On this XRE family transcriptional regulator, the binder covers one face of a helix, a neighboring strand and the loop residues at either end of that strand. The surface mixes hydrophobic side chains with charged and polar ones.

Target sequence: MTNERYTNVWDAIEGQPAEAGNMKLRSELMIALKQRIAQLELSQARAAQRLGVAQPRVSDLLRGKINLFGLDALANMAAAVGLRVDLSRCTHPHDA

The binder is a nanobody (VHH) with this starting sequence: EVQLVESGGGLVQAGGSLRLSCVASGISLRGHTLAWYRQPPGNERDWVATIGDYVSVYADSVKGRFTVSRDNAKNTLYLQMNSLEPEDTATYYCWDNDARIWGQGTLVTVSS

Predicted structure:
Amino acid sequence: MTNERYTNVWDAIEGQPAEAGNMKLRSELMIALKQRIAQLELSQARAAQRLGVAQPRVSDLLRGKINLFGLDALANMAAAVGLRVDLSRCTHPHDA
Amino acid sequence: EVQLVESGGGLVQAGGSLRLSCVASGISLRGHTLAWYRQPPGNERDWVATIGDYVSVYADSVKGRFTVSRDNAKNTLYLQMNSLEPEDTATYYCWDNDARIWGQGTLVTVSS
């Protein structure tokens, strides 16, 4: 069946140190999710329903508790609200 | 002094295009997560777009019409705005999420 992703996107694409790149991507996704939730004017209860998570999970997201969110969870949440991760922009830093 | 300075705003007719720039001084934008916001007259500041090293995302109202980009060598964030509508009239601000600073804003007016 579909192996839906690498456990670490940076290891699969660029071979960079996994921990630093993973933290950066998770940070960017959390910021984008917070902005998306605010844009949609969702209560925490409605955001939890839309994201498919418990309401305390939304509180943790909005408070920026990055250590509580793995990349897989953030990717699923992004898909739930129509955000997409553009991995074609995950090239060597000098391309940016 | 650390600051962000937007430019490129102006008066444009509906259907037109503008490109906004946000130049940073006193800090490097490299590796930062950056965003554009806009404040329509008499309204609150609304999120428009965000760009990081890996992610670019857009508000629904601008998706497909606006493109956020950056040039780290020039320490500059851009917003290309196409197919402008009167509802896009606002003061546009850049935001550096890492440094937690705002620019001063540039006014965009779209006439019908």
């Amino acid at each position: 069946m579909t192996n839906e992703r690498y456990t670490n996107v940076w290891d699969a694409i660029e071979g960079q140190p996994a921990e630093a790149g993973n933290m950066k991507l998770r940070s960017e996704l959390m910021i984008a999710l917070k902005q998306r939730i605010a844009q949609l004017e969702l209560s925490q209860a409605r955001a939890a329903q839309r994201l498919g998570v418990a309401q305390p999970r939304v509180s943790d997201l909005l408070r920026g508790k990055i250590n509580l969110f793995g990349l897989d969870a953030l990717a699923n949440m992004a898909a739930a609200v129509g955000l997409r991760v553009d991995l074609s922009r995950c090239t060597h830093p000098h391309d940016a | 002094e650390v600051q962000l300075v937007e430019s490129g705003g102006g008066l444009v007719q509906a259907g037109g295009s503008l490109r906004l720039s946000c130049v940073a001084s006193g800090i490097s934008l490299r590796g930062h997560t950056l965003a554009w916001y806009r404040q329509p007259p008499g309204n609150e500041r609304d999120w428009v777009a965000t760009i990081g090293d890996y992610v670019s995302v857009y508000a629904d109202s601008v998706k497909g019409r606006f493109t956020v980009s950056r040039d780290n060598a020039k320490n500059t964030l851009y917003l290309q705005m196409n197919s402008l509508e009167p509802e896009d009239t606002a003061t546009y601000y850049c935001w550096d999420n890492d440094a937690r600073i705002w620019g001063q804003g540039t006014l965009v007016t779209v006439s019908s």

All structures here are computed, so read each effect on binding as a prediction rather than a measurement. Residues are numbered sequentially along each chain, not by an antibody scheme. Each variant makes one swap in the template, the best design so far, and is compared with it.

Problem: Binder Ala35, in CDR1, only grazes target Gln35. True or false: A35F would boost predicted affinity.

Solution: False; predicted affinity stays about level, and the template is unchanged. Phe35 rests against target Gln35, but binder Trp47 and Thr50 lose their hydrogen bonds to that residue, and binder Asn97 loses contact with target Ile31. The gain and losses may cancel.

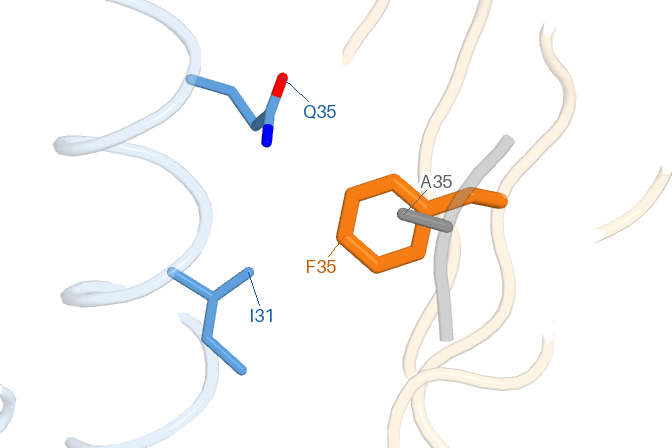
A35F beside target Ile31 and Gln35, with the old side chain gray, the new one orange and target residues blue. Here and below, any dashes link polar atoms that lie close in one sampled model; the description keeps to bonds found in a majority of the models.

Problem: Binder His32, in CDR1, makes marginal contact with target Lys24. What happens to binding if H32D is introduced?

Solution: Predicted binding stays put, as does the template. Asp32 finds no lasting partner. Contacts appear elsewhere, including a backbone hydrogen bond between binder Tyr58 and target Arg84, but bring no clear benefit.

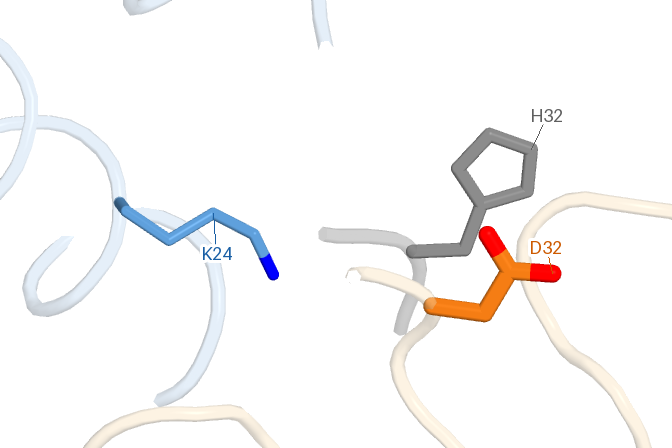
H32D near target Lys24.

Problem: Binder Tyr54, in CDR2, lies against target Lys24, Leu25 and Glu28, with a backbone hydrogen bond to Glu28. Classify the effect of Y54E on affinity: enhancing, neutral or detrimental?

Solution: Strongly detrimental in the prediction, so Tyr54 stays. The variant cannot be placed reliably on the target. Removing the ring and putting a negative charge near target Glu28 are both plausible causes.

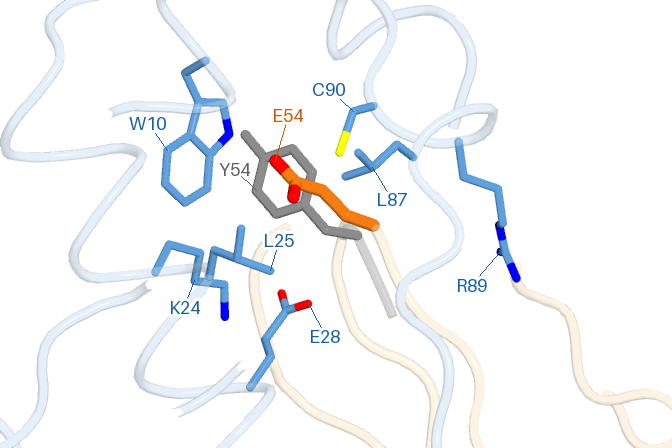
Y54E laid onto the template's pose, near target Lys24, Leu25, Glu28 and Arg89.

Problem: Y54D puts a shorter acid in place of the same binder tyrosine, beside target Lys24, Leu25 and Glu28. Does this variant bind less well than the template?

Solution: Yes, it is predicted to bind far less well and is dropped. Again no dependable binding arrangement emerges. Both acids fare badly, which suggests that charge or ring loss matters more than their length.

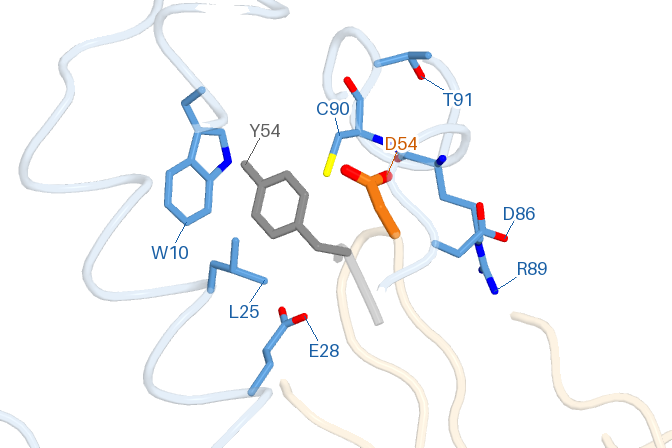
Y54D overlaid on the template's pose, near target Leu25, Glu28 and Arg89.

Problem: Binder Val55, in CDR2, sits against target Glu28 and Leu29, and its backbone hydrogen-bonds to Glu28. Does V55G enhance binding?

Solution: No, it sharply reduces predicted binding, and Val55 stays. The modelled complex is too uncertain to interpret. Glycine probably both removes useful hydrophobic bulk and loosens the backbone.

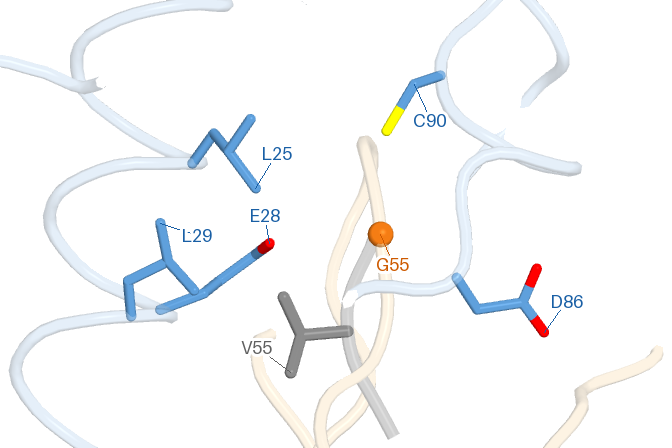
V55G among target Leu25, Glu28 and Leu29.

Problem: Binder Ser56, in CDR2, just brushes Arg84 on the target strand. True or false: S56R would boost affinity.

Solution: True, predicted affinity goes up, and S56R enters the template. Arg56 lies against target Asp86, forming a salt bridge and a backbone-to-backbone hydrogen bond with it. The gain could come from the charge or from better pairing along the strand; this variant alone cannot separate them.

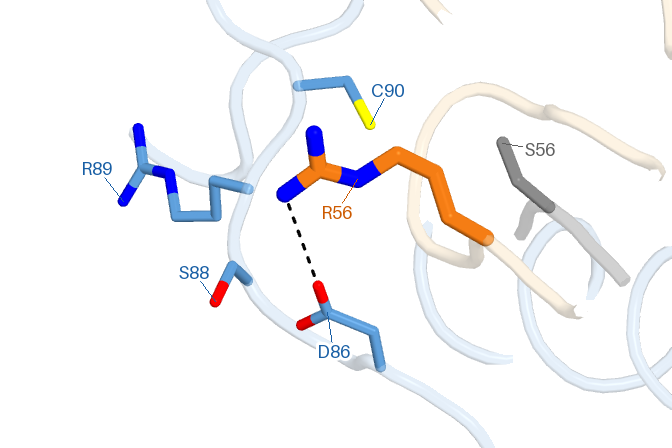
S56R beside target Asp86, Ser88 and Arg89.

Problem: Binder Leu29, in CDR1, has no consistent contact with the target. With L29F, what happens to binding?

Solution: Predicted binding hardly moves, and the swap is not kept. Phe29 also has no stable partner, which likely explains the result. Elsewhere, binder Tyr54 gains a backbone hydrogen bond with target Ser88, while binder Arg56 loses its packing against target Asp86.

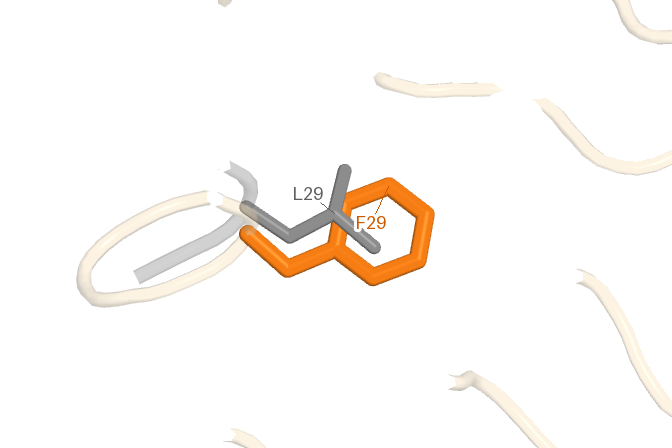
L29F, with no target residue close enough to be drawn.

Problem: Binder Gly52, in CDR2, lightly touches target Glu28. Is G52Y enhancing, neutral or detrimental to affinity?

Solution: Detrimental, by a large predicted margin, so Gly52 stays. No reliable complex emerges. There may be no room for a ring so near the target helix, or the loop may need a backbone shape that glycine adopts easily.

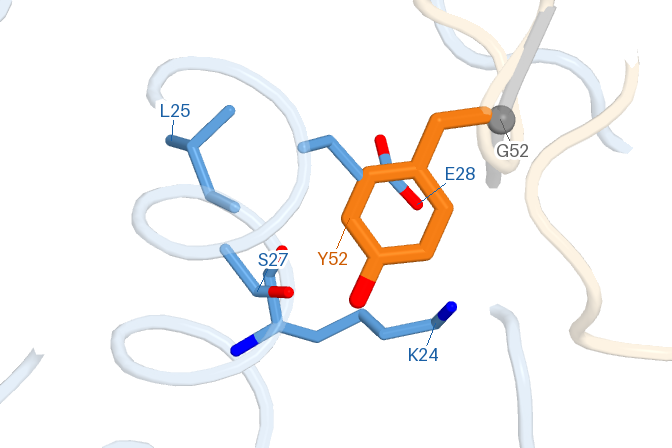
G52Y laid onto the template's pose, near target Lys24, Ser27 and Glu28.

Problem: Binder Arg30, in CDR1, holds no lasting contact with the target. Does the R30T variant bind less well than the template?

Solution: No, it is predicted to bind about as well, and the template stands. Thr30 is similarly unengaged. Binder Arg56 loses its packing and salt bridge with target Asp86 at no evident cost, suggesting that these contribute little.

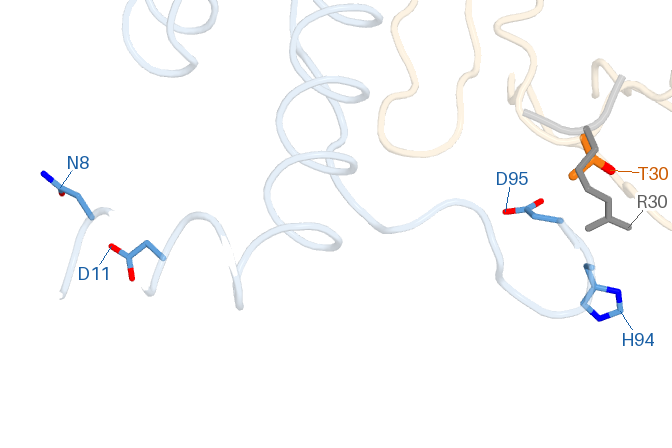
R30T with target Asn8, Asp11, His94 and Asp95.

Problem: Binder Arg56 meets target Asp86 through packing, a salt bridge and a backbone hydrogen bond. Does R56I enhance binding?

Solution: No, predicted binding is essentially unaltered, and Arg56 stays. Ile56 only skims target Arg84, Val85 and Asp86, so the contacts do not explain why it does as well. Charge seems dispensable; perhaps arginine and isoleucine both suit an extended backbone better than serine does.

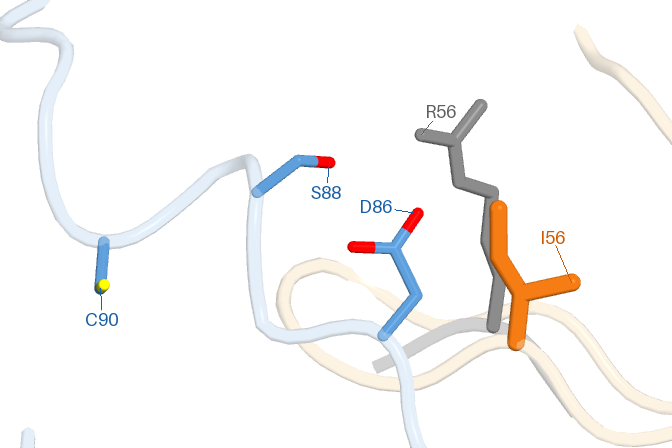
R56I near target Asp86, Ser88 and Cys90.

Problem: R56P replaces the same binder arginine, whose backbone and side chain both engage target Asp86. True or false: this swap would boost affinity.

Solution: False; predicted affinity falls steeply, and the variant is dropped. Its placement on the target is uncertain. Proline restricts the backbone and lacks an amide hydrogen, so it probably fits poorly in a segment that pairs with a strand.

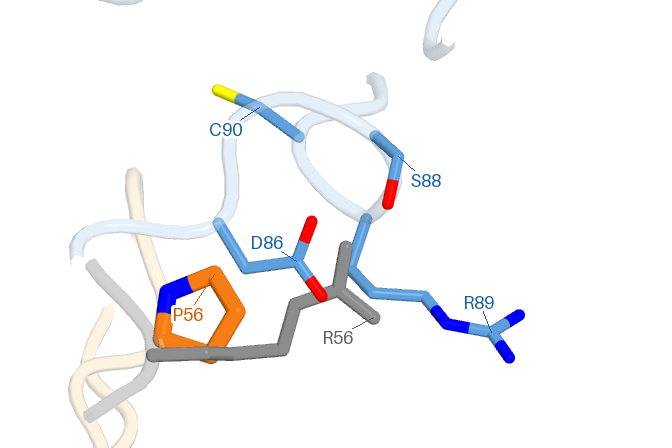
R56P near target Asp86, Ser88 and Arg89.

Problem: In the template carrying S56R, binder Tyr54 contacts target Gly21, Lys24, Leu25 and Glu28 and hydrogen-bonds to target Gln16. What happens to binding when Y54E is introduced here?

Solution: Predicted binding decreases greatly, so Tyr54 stays. Glu54 keeps the contacts with target Lys24, Leu25 and Glu28 and adds a salt bridge to target Arg89, but loses Gly21 and Gln16. The bridge apparently cannot make up for replacing a ring with an acid near Glu28.

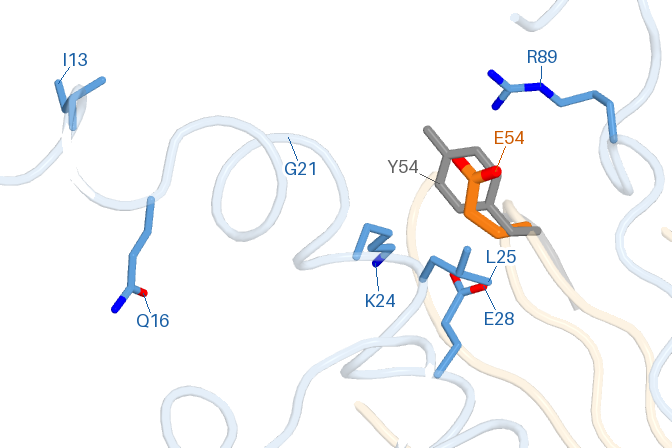
Y54E among target Gln16, Gly21, Glu28 and Arg89.

Problem: Binder Val55 now nestles between Glu28 and Leu29 of the target helix and Val85 of the target strand. Classify V55I: enhancing, neutral or detrimental?

Solution: Enhancing, in the prediction, and V55I joins S56R in the template. Ile55 keeps the same partners and the backbone hydrogen bond to Glu28, while binder Tyr54 gains a backbone hydrogen bond with target Ser88. The extra carbon probably fills this largely hydrophobic space more snugly.

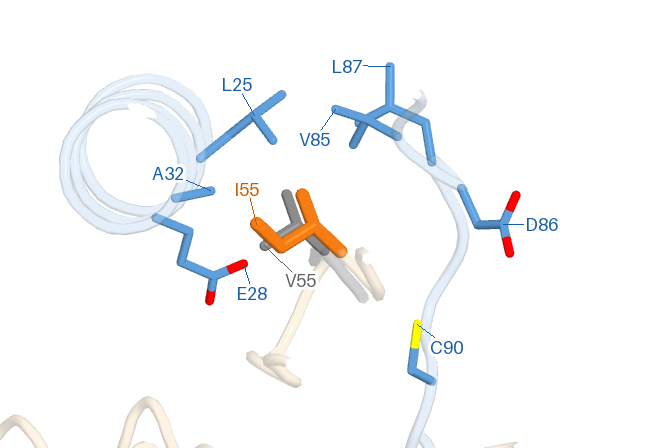
V55I among target Leu25, Glu28, Val85 and Leu87.

Problem: Binder Ile55 presses against target Glu28, Leu29 and Val85. Does the I55T variant bind less well than the template?

Solution: Yes, it is predicted to bind less well, and Ile55 stays. Thr55 keeps the Val85 contact and adds a hydrogen bond to Glu28, but no longer packs against Glu28 or Leu29. Hydrophobic filling appears to be worth more here than an extra polar bond.

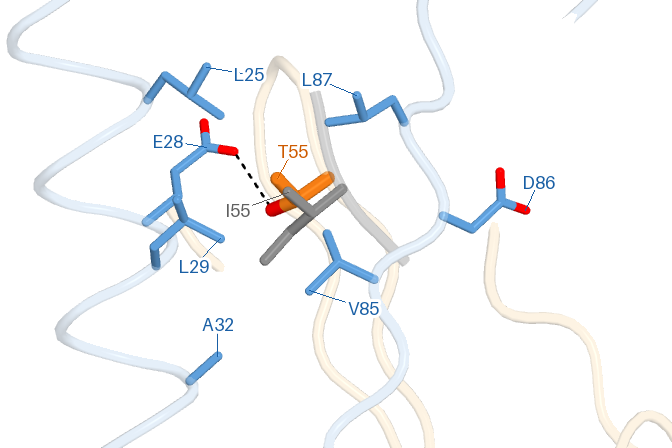
I55T among target Glu28, Leu29 and Val85.

Problem: Binder Ala59, in CDR2, scarcely reaches target Gln39. Does A59P enhance binding?

Solution: Yes, it enhances predicted binding, and the template becomes V55I+S56R+A59P. Pro59 settles against Gln39. In the binder framework, Asp46 and the backbone of Trp47 gain hydrogen bonds to that residue, and Trp47 meets target Arg36, although binder Asp53 loses packing against target Lys24. Proline may steady the local backbone and help seat the framework on the helix.

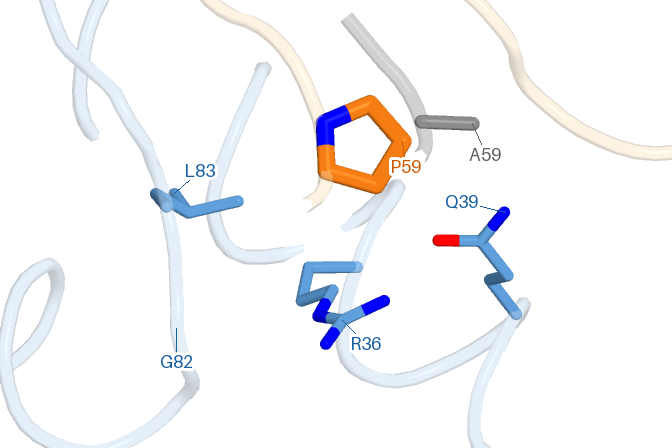
A59P near target Arg36, Gln39, Gly82 and Leu83.

Problem: Binder Asp53, in CDR2, forms a salt bridge with target Lys24 and a backbone hydrogen bond to target Glu28, whose negative charge lies close to its own. True or false: D53T would boost affinity.

Solution: False; predicted affinity stays about level, and Asp53 remains. Thr53 retains only the backbone bond. Removing an attraction and a repulsion together plausibly leaves little net change.

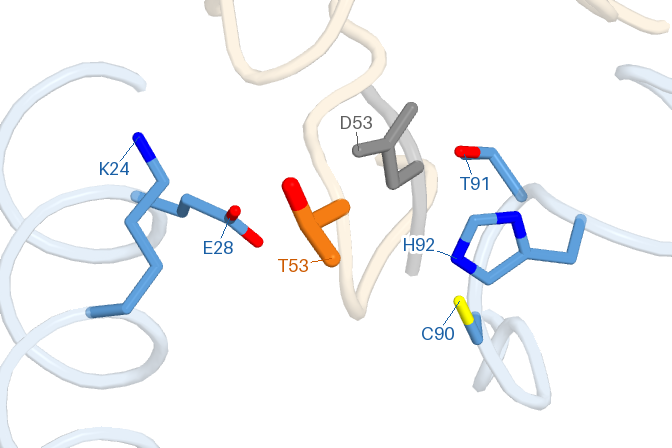
D53T beside target Lys24 and Glu28.

Problem: Binder Tyr54 covers target Gly21, Lys24, Leu25 and Glu28, and its backbone bonds to target Glu28 and Ser88. Suppose Y54F removes its hydroxyl: what happens to binding?

Solution: Predicted binding holds steady, and the template keeps tyrosine. Phe54 preserves these contacts and also reaches target Arg89, while binder Asp46 gains packing against target Gln39. The hydroxyl seems unnecessary.

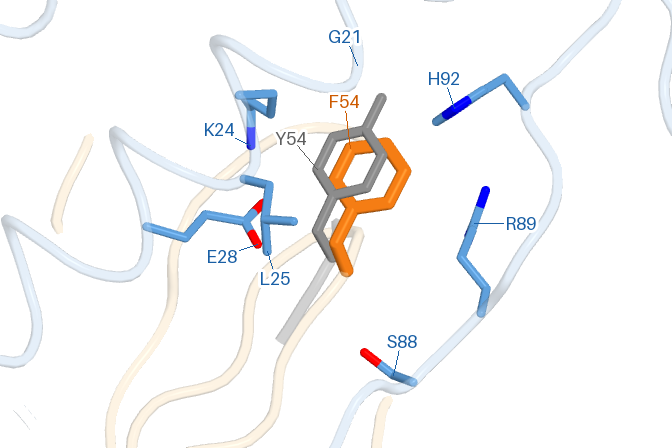
Y54F among target Gly21, Lys24, Leu25, Glu28 and Arg89.

Problem: In the current template, binder Arg56 holds target Asp86 through a backbone hydrogen bond alone. Classify R56P in this setting: enhancing, neutral or detrimental?

Solution: Detrimental, with a large predicted loss, so Arg56 stays. Pro56 retains a backbone bond with Asp86 and rests against it. However, binder Tyr54 loses its bond with target Ser88, and binder Ile55 loses packing against target Glu28, suggesting that proline distorts the adjoining backbone.

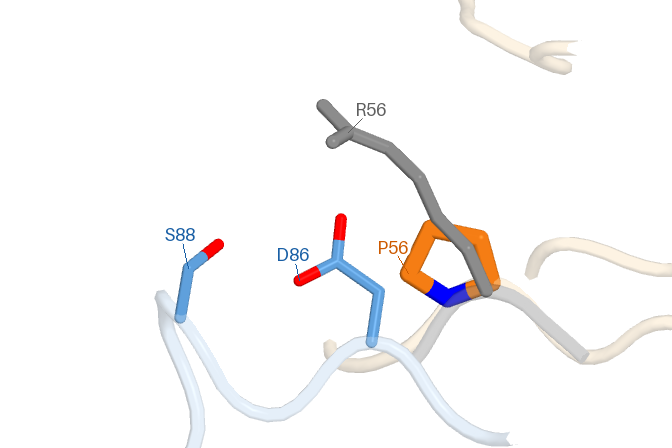
R56P beside target Asp86 and Ser88.

Problem: Y54H puts a smaller, more polar ring where binder Tyr54 lies on target Gly21, Lys24, Leu25 and Glu28. Does this variant bind less well than the template?

Solution: No, it is predicted to bind about as well, and the template is unchanged. His54 keeps that packing and both backbone hydrogen bonds, and adds contact with target Arg89. A flat ring without negative charge seems to be what suits this site.

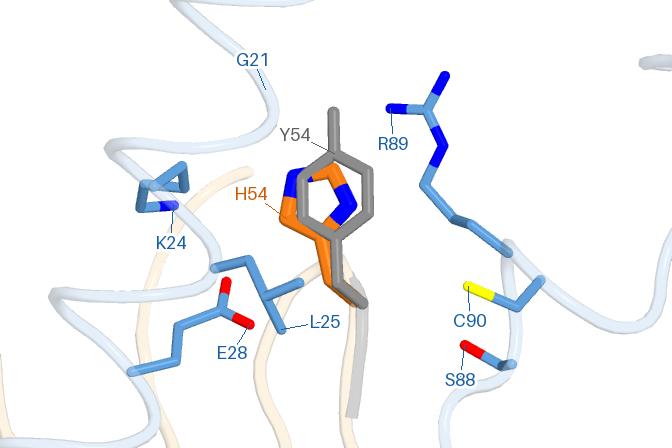
Y54H among target Gly21, Lys24, Leu25, Glu28 and Arg89.

The best design overall is V55I+S56R+A59P, which is predicted to bind far better than the starting nanobody and has a confidently modelled interface.

Final sequence: EVQLVESGGGLVQAGGSLRLSCVASGISLRGHTLAWYRQPPGNERDWVATIGDYIRVYPDSVKGRFTVSRDNAKNTLYLQMNSLEPEDTATYYCWDNDARIWGQGTLVTVSS

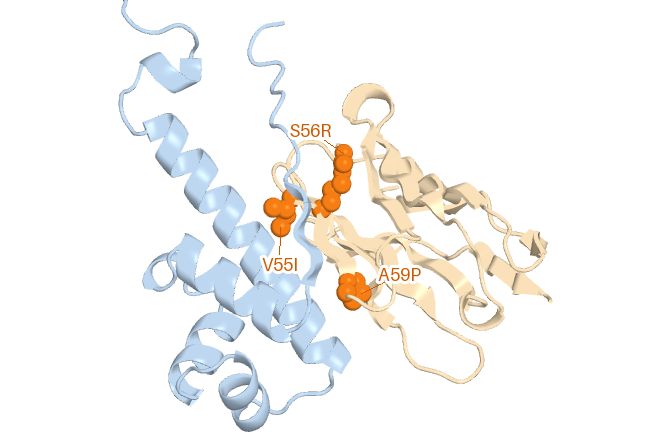
The whole final complex, with the target pale blue, the binder pale orange and the side chains changed by V55I+S56R+A59P as orange spheres.

For this target, the predictions favor a binder whose CDR2 engages the helix and the strand together. Binder position 54 does best with an aromatic ring against target Gly21, Lys24, Leu25 and Glu28, with tyrosine, phenylalanine and histidine serving about equally. Position 55 favors a hydrophobic side chain reaching target Leu29 and Val85, and isoleucine is the best of those tried. Position 56 accepts arginine or isoleucine, so backbone shape probably matters more there than charge. Position 59 favors proline over alanine against target Gln39.

In the final model, the backbones of binder Tyr54, Arg56, Tyr58 and Asp60 pair with those of target Ser88, Asp86, Arg84 and Gly82, respectively. Binder Val57 adds hydrophobic contact with target Ala32, Leu83 and Val85, and binder Tyr37, Trp47 and Thr50 hydrogen-bond to target Gln35, though no swap tests those four binder positions directly.

The predictions argue against acids at binder position 54, glycine or threonine at 55, proline at 56 and a bulky tyrosine in place of Gly52. The CDR1 swaps tried make little difference. An added salt bridge or hydrogen bond is no guarantee of better predicted binding, especially when it comes at the expense of close packing.